# Editing a minibinder against a DUF4251 protein

The starting design is a helical minibinder of 72 residues that lays its first and third helices against a DUF4251 domain-containing protein from Flavobacteriaceae. All structures and changes in binding described here come from computation, not from measurement.

Target sequence, possibly one domain of the protein: MKTLLKYLPLISLALLIGCSSSQNKKFTAQQLEELDALIEAKSFEFVANWARPLTTSAFNQIATAGLLLPGSTPNNIDLTGNANYFRMVGDSVYAYFPYYGERQMGAVYPGTDNSIHFQGIPDDFSMERNEKGYKFSFTINDRTETYQVNAQWFPSKTGNININSSQRFPIAYSGRIDTFEPKQ

Starting design: QEELEESEREIRNIRENMEWMLENVDFQRGEEDPRYIALERMSREVSESESLEERRERYDRMVEFYREVLSQ

Structure prediction before any mutation:
């Protein structure tokens, strides 16, 4: 009993530090309004700068044997110079991302396209707006693969897209979001 | 010497990937969600490992749990 009492001041200090850190991410009303306009237009594009595959320790050890581009690690791969996108145009979504990571099913042969690629009207689409921005959630099919997609769009015009599938280990992409003008 | 540098790089990569997993979950109860609490505990156990082999095993268990909760 008395031993626990000695640690009460430390516990209180830790709580205060936690509360302070939760208040460090504020967005201006203008940033929120600009994000609202971007999302509500349903004509925007996300381009990733980084890919973050979820990898096992065995995969990490193999990847460090020289299979990565300069400046990349097994869990943080630089996508600069690699074409990629996620777009929303009306009710339709379009995506192309290079994939890095382990697959659960099917072999990937040299020379085959291992990208994540989908297009169409998503299933079970939901959207949540809060003070930190937007959260999108949906599923979509591409031939034999179904993707579960969870995205976050921030008023800083940055975002994250998490993609899961039964055929691959999960991967996330982080980057920027901006207006997209589709060609007619 | 090369082996030590490789081990330090692997430990750093594991740490970064665990931080990413904790940052990229969106559970209904936030940090009070039992799934988040379990992930955070697993992350600490990985960090407290006494050997690289133990660290790899604990990390792989955390990865498997993360994949399981994503399918919910």

On helix 1, binder Glu10 rests against target Gln61, while binder Asn13 and Asn17 meet target Asn75. Binder Trp20 covers target Arg52, Leu54 and Ala172. That leucine also touches binder Met21, Val63 and Tyr66, so both helices share it.

On helix 3, binder Arg56, Tyr59 and Asp60 form hydrogen bonds with the target stretch from Thr55 to Gln61. Further along, binder Arg67 reaches target Gln104, Phe169 and Pro170, and binder Leu70 also lies on the proline.

Each candidate is made from, and compared with, the best design so far, called the reference.

## Asn24 to Ile and Arg56 to Thr

This candidate is predicted to bind more weakly, and the starting design remains the reference. Binder Asn24 only grazes target Asn160 and Asn162, whereas Arg56 lies on target Ser57 and hydrogen-bonds to Gln61. Threonine may be too short to do the same, but the candidate has no reliable pose in which to check.

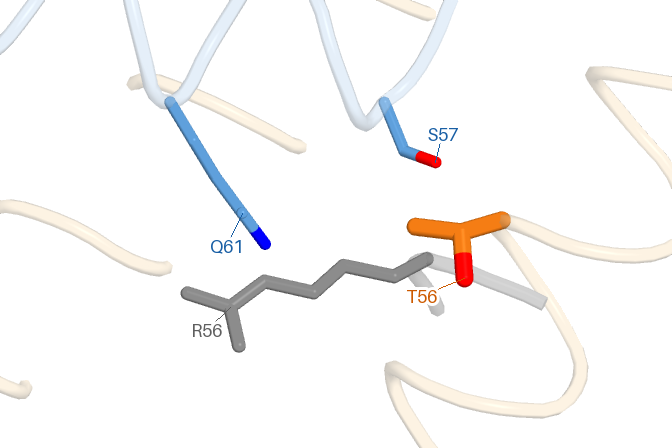
Binder Arg56 to Thr beside target Ser57 and Gln61, with the old side chain gray, the new one orange and target residues blue. These views use one predicted model apiece and draw its polar contacts as dashes; a bond that most other predictions lack is treated as absent in the text.

## Arg9 to Glu and Trp20 to Arg

The pair is computed to be strongly favorable and becomes the reference. Binder position 9 goes from no steady contact to a light touch on target Thr64. Binder Arg20 gives up the tryptophan's packing on target Leu54 and Ala172, but hydrogen-bonds to target Asn76 and the backbone of Asn75. These bonds plausibly outweigh the cost of lying against another positive charge, target Arg52. Elsewhere, binder Glu16 gains a hydrogen bond to target Asn76, and binder Glu6 and Asn24 settle against target Thr64 and Asn162, respectively.

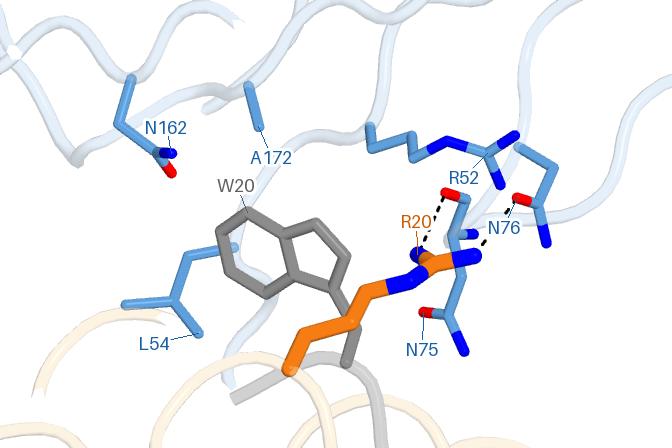
Binder Trp20 to Arg among target Arg52, Leu54, Asn75 and Asn76.

## Glu16 to Arg and Arg56 to Lys

Predicted binding is far weaker, so neither edit is kept. In the reference, binder Glu16 hydrogen-bonds to target Asn75 and Asn76, and binder Arg56 rests on target Ser57 and Gln61. The candidate cannot be placed with confidence. Reversing the charge at 16 may disrupt those bonds, while lysine keeps the charge at 56 but lacks arginine's broad, flat tip.

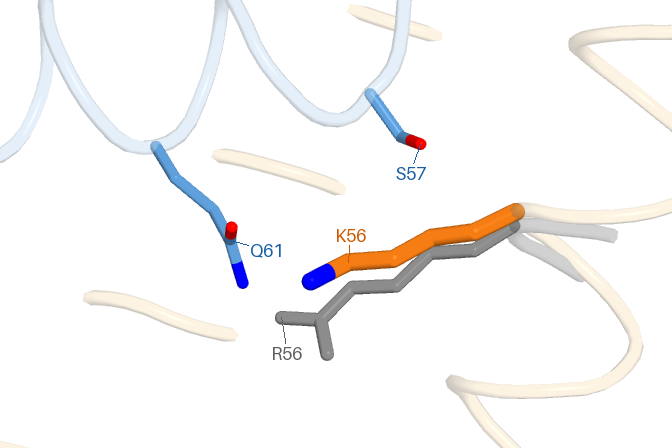
Binder Arg56 to Lys near target Ser57 and Gln61.

## Glu10 to Ala and Asn24 to Arg

These edits are computed to be highly unfavorable, and the reference stands. Binder Glu10 only brushes the target helix around Asn60, but binder Asn24 hydrogen-bonds to target Asn162. Arginine may be too large for that site, although no dependable pose emerges to show it.

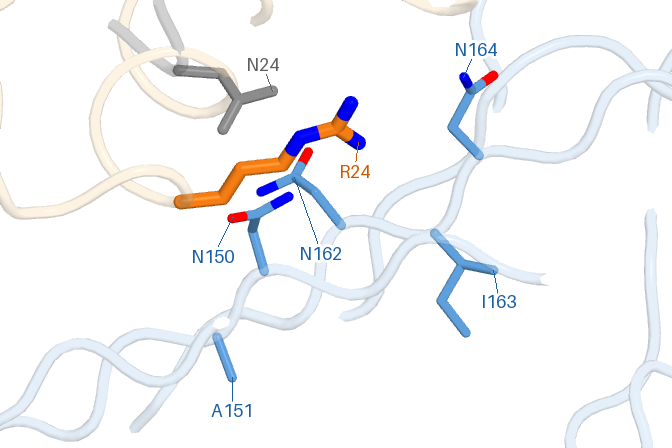
Binder Asn24 to Arg, laid onto the reference pose, near target Asn150, Asn162 and Asn164.

## Asn13 to Glu and Leu70 to Met

The candidate is predicted to bind much more weakly and is dropped. In the reference, binder Asn13 sits against target Pro74 and Asn75, and binder Leu70 against target Asn164 and Pro170. The new arrangement is uncertain. Partly burying a charge at 13 could be costly, as could a more flexible chain at 70.

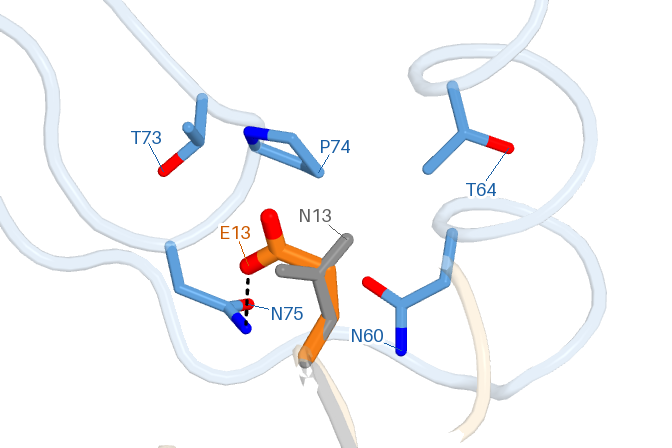
Binder Asn13 to Glu beside target Asn60, Pro74 and Asn75.

## Asn13 to Thr and Arg67 to Ile

This combination is computed to be very unfavorable, leaving the reference unchanged. Binder Asn13 meets the target loop at Pro74 and Asn75, and binder Arg67 stretches across target Phe169 and Pro170. Both replacements branch close to the backbone, which tends to suit helices poorly, and isoleucine lacks arginine's reach. Without a trustworthy pose, these remain possibilities.

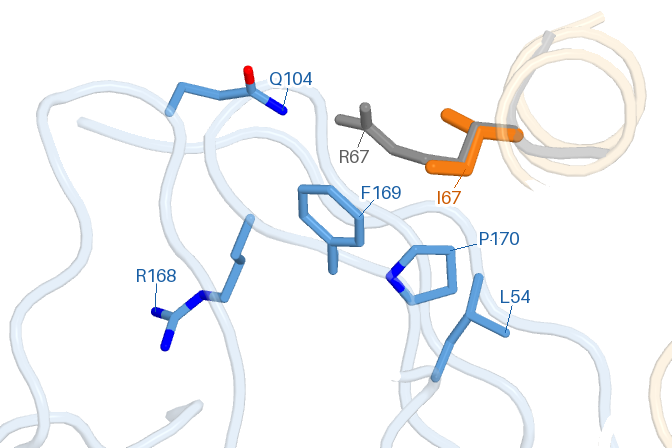
Binder Arg67 to Ile, overlaid on the reference pose, with target Gln104, Phe169 and Pro170.

## Gln28 to Met and Arg29 to Tyr

Tighter binding is predicted, and both edits enter the reference. Like the glutamine before it, binder Met28 lies against target Asn150 and makes a backbone hydrogen bond to target Lys135. Neither residue at binder position 29 touches the target steadily. Binder Val63 gains contact with target Phe169, while binder Glu6 leaves target Thr64. The contacts do not clearly explain the gain.

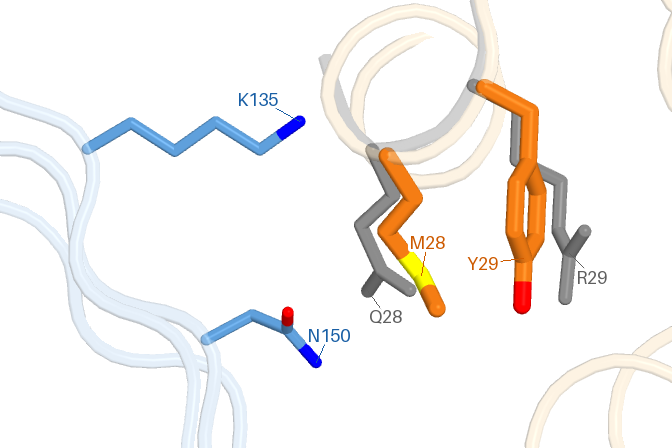
Binder Gln28 to Met and Arg29 to Tyr, with target Lys135 and Asn150.

## Met28 to Leu and Tyr66 to Phe

Together these are computed to be strongly unfavorable and are not carried forward. Binder Leu28 still touches target Asn150 but loses the backbone hydrogen bond to target Lys135. Binder Phe66 keeps the tyrosine's contacts with target Leu54 and Pro170. Either the lost bond or the missing hydroxyl could matter, though the visible changes are small for so large an effect.

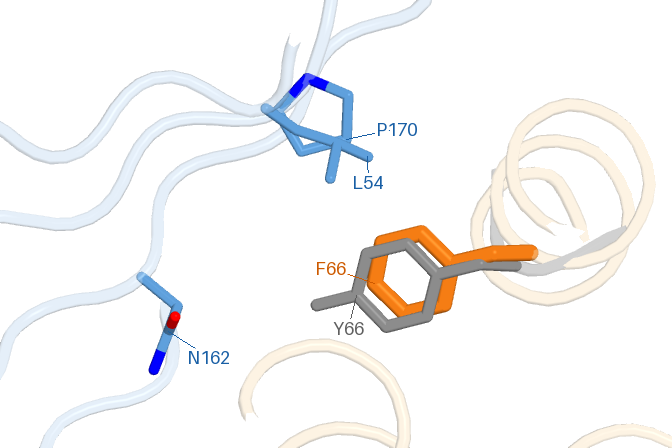
Binder Tyr66 to Phe near target Leu54, Asn162 and Pro170.

## Arg20 to Glu and Phe27 to Glu

This candidate is predicted to bind far more weakly, so the reference holds. Binder Glu20 forms a salt bridge with target Arg52, but the arginine's bonds to target Asn75 and Asn76 disappear, as does the bond from binder Glu16 to Asn76. Binder Glu27 gains a hydrogen bond to target Gln152 while losing packing on Lys135 and Ala151, and binder Met28 loses its backbone bond. Pairing opposite charges apparently does not make up for these losses.

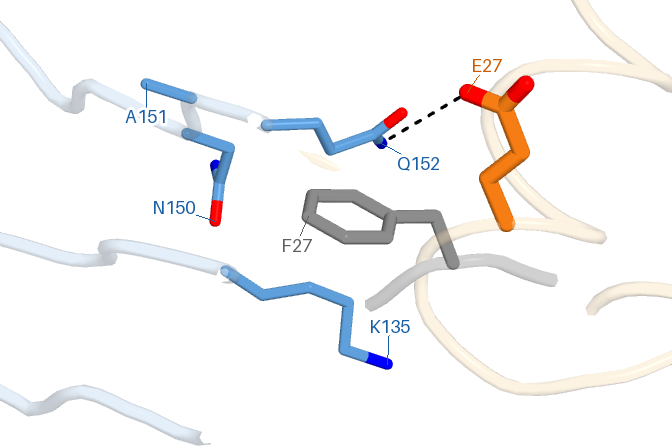
Binder Phe27 to Glu beside target Lys135, Ala151 and Gln152.

## Arg20 to Glu and Arg67 to Glu

The double charge reversal is computed to be highly unfavorable and is discarded. No clear binding geometry emerges. Glutamate cannot donate hydrogen bonds as binder Arg20 does at target Asn75 and Asn76, and it probably covers target Phe169 and Pro170 less well than binder Arg67.

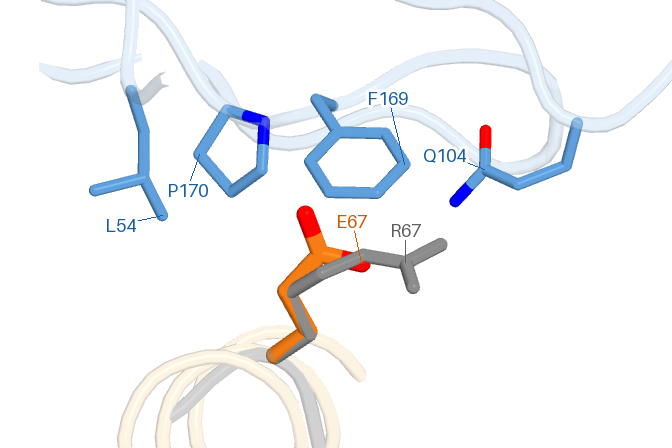
Binder Arg67 to Glu, placed on the reference pose, with target Gln104, Phe169 and Pro170.

## Glu10 to His and Arg20 to Asn

Much weaker binding is predicted, and the reference stays. Binder His10 turns a glancing contact into packing on target Ser57 and Asn60, with a hydrogen bond to the latter. Binder Asn20, however, scarcely reaches target Arg52 and makes neither of the arginine's hydrogen bonds. Binder Glu16 and Asn17 also lose contacts with the target's Asn75 and Asn76 loop, suggesting that these interactions support one another, and binder Arg56 loses its packing on target Gln61.

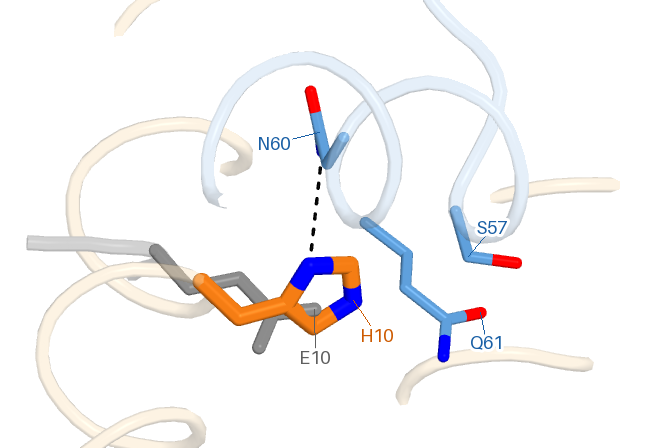
Binder Glu10 to His near target Ser57, Asn60 and Gln61.

## Glu16 to Phe and Leu70 to Phe

The two phenylalanines are computed to be very unfavorable and are left behind. Binder Phe16 lies on target Arg52 and Asn75 instead of bonding to Asn76, and binder Arg20, though unedited, loses both its bonds to that loop. Binder Phe70 still touches target Asn164 but loses the backbone bond to it and the contact with Pro170. The rings may crowd sites that suit slimmer side chains.

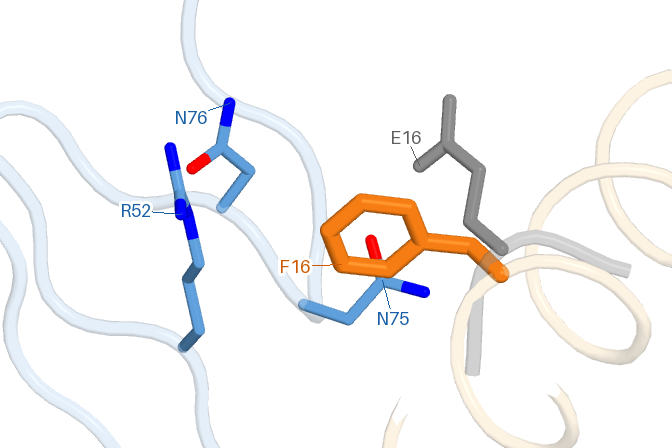
Binder Glu16 to Phe with target Arg52, Asn75 and Asn76.

## Arg20 to Phe and Asp60 to Glu

The prediction is for far weaker binding, and neither edit survives. The candidate's position on the target is unresolved. A phenyl ring cannot replace the hydrogen bonds of binder Arg20. Binder Asp60 bonds to both the backbone and side chain of target Ser57, a geometry that an extra methylene could upset.

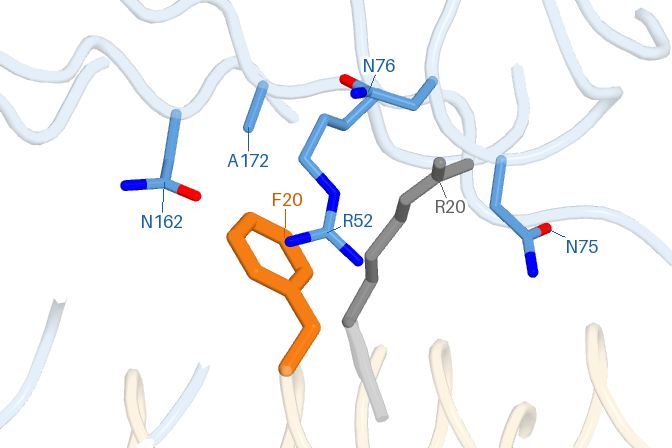
Binder Arg20 to Phe among target Arg52, Asn75 and Asn76.

## Asn17 to Ser and Arg20 to Met

This pair is computed to be strongly unfavorable, so the reference is retained. Binder Asn17 hydrogen-bonds to target Thr55 and Asn75, whereas the shorter serine only skims Leu54 and Asn75. Binder Met20 rests on target Arg52 and Leu54 without the arginine's hydrogen bonds, and binder Glu16 again loses its bond to target Asn76. Nonpolar contact seems a poor substitute for this polar network.

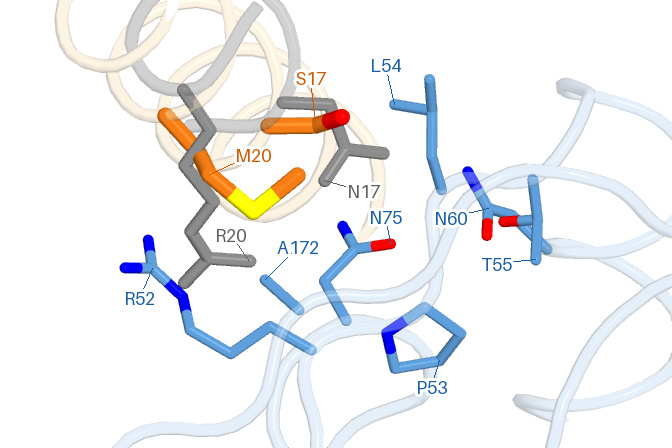
Binder Asn17 to Ser and Arg20 to Met, with target Arg52, Leu54, Thr55 and Asn75.

## Asn13 to Ile and Phe27 to Thr

The candidate is predicted to bind more tightly and becomes the reference. Binder Ile13 loses a backbone hydrogen bond to target Asn75 but lies against Asn60 and Pro74 as well as Asn75. Binder Thr27 gives up target Ala151, keeps its contacts with Lys135 and Gln152, and adds a hydrogen bond to Gln152. Either edit could account for the gain, and isoleucine suggests that branching at 13 is not in itself the earlier threonine candidate's problem.

Elsewhere, binder Glu6 regains target Thor64, and binder Tyr59 and Asp60 close onto target Ser57. Binder Met28 loses its backbone bond, and Val63 its contact with target Phe169.

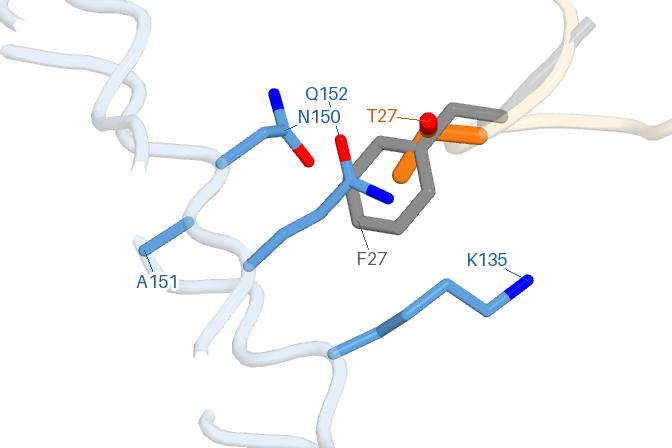
Binder Phe27 to Thr beside target Lys135, Ala151 and Gln152.

## Glu6 to Lys and Asn24 to Gln

These edits are computed to be roughly neutral, and the reference is kept. Binder Lys6 touches target Ala65 instead of Thr64. Binder Gln24 stays against target Asn162 without the hydrogen bond. Binder Val63 regains target Phe169 while binder Ile13 loses target Asn75, so small gains and losses may cancel.

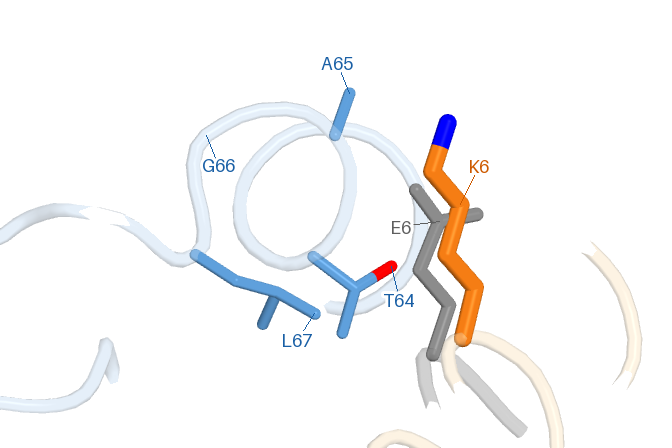
Binder Glu6 to Lys near target Thr64 and Ala65.

## The final design and what the target wants

The best design carries Arg9 to Glu, Asn13 to Ile, Trp20 to Arg, Phe27 to Thr, Gln28 to Met and Arg29 to Tyr. It is predicted to bind far more tightly than the start, with a confidently modelled interface.

Final design: QEELEESEEEIRIIRENMERMLENVDTMYGEEDPRYIALERMSREVSESESLEERRERYDRMVEFYREVLSQ

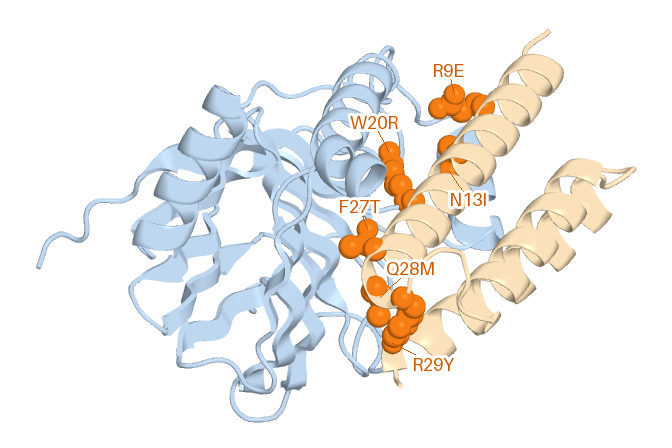
The final complex, with the target pale blue, the binder pale orange and side chains that differ from the start as orange spheres.

Because the edits come in pairs, preferences at single positions are inferences. The predictions most consistently favor a polar network from binder Glu16, Asn17 and Arg20 to target Asn75 and Asn76. Position 20 appears to need a long hydrogen-bond donor despite nearby target Arg52, since every candidate replacing that arginine with Glu, Asn, Phe or Met is predicted to bind far more weakly.

Around this network, the predictions favor a nonpolar isoleucine at binder position 13, an amide at 24, a small hydroxyl-bearing residue at 27 facing target Gln152, and methionine at 28. Binder Met21, Val63 and Tyr66 surround target Leu54. On helix 3, the favored designs keep Arg56, Tyr59 and Asp60 around target Ser57, and Arg67 and Leu70 over target Pro170.

The predictions disfavor candidates with glutamate at binder positions 13, 27 or 67, arginine at 16 or 24, or phenylalanine at 16 or 70. Even conservative edits at 56, 60, 66 and 70 appear only in candidates with much weaker predicted binding, which argues for leaving that face of helix 3 as it is.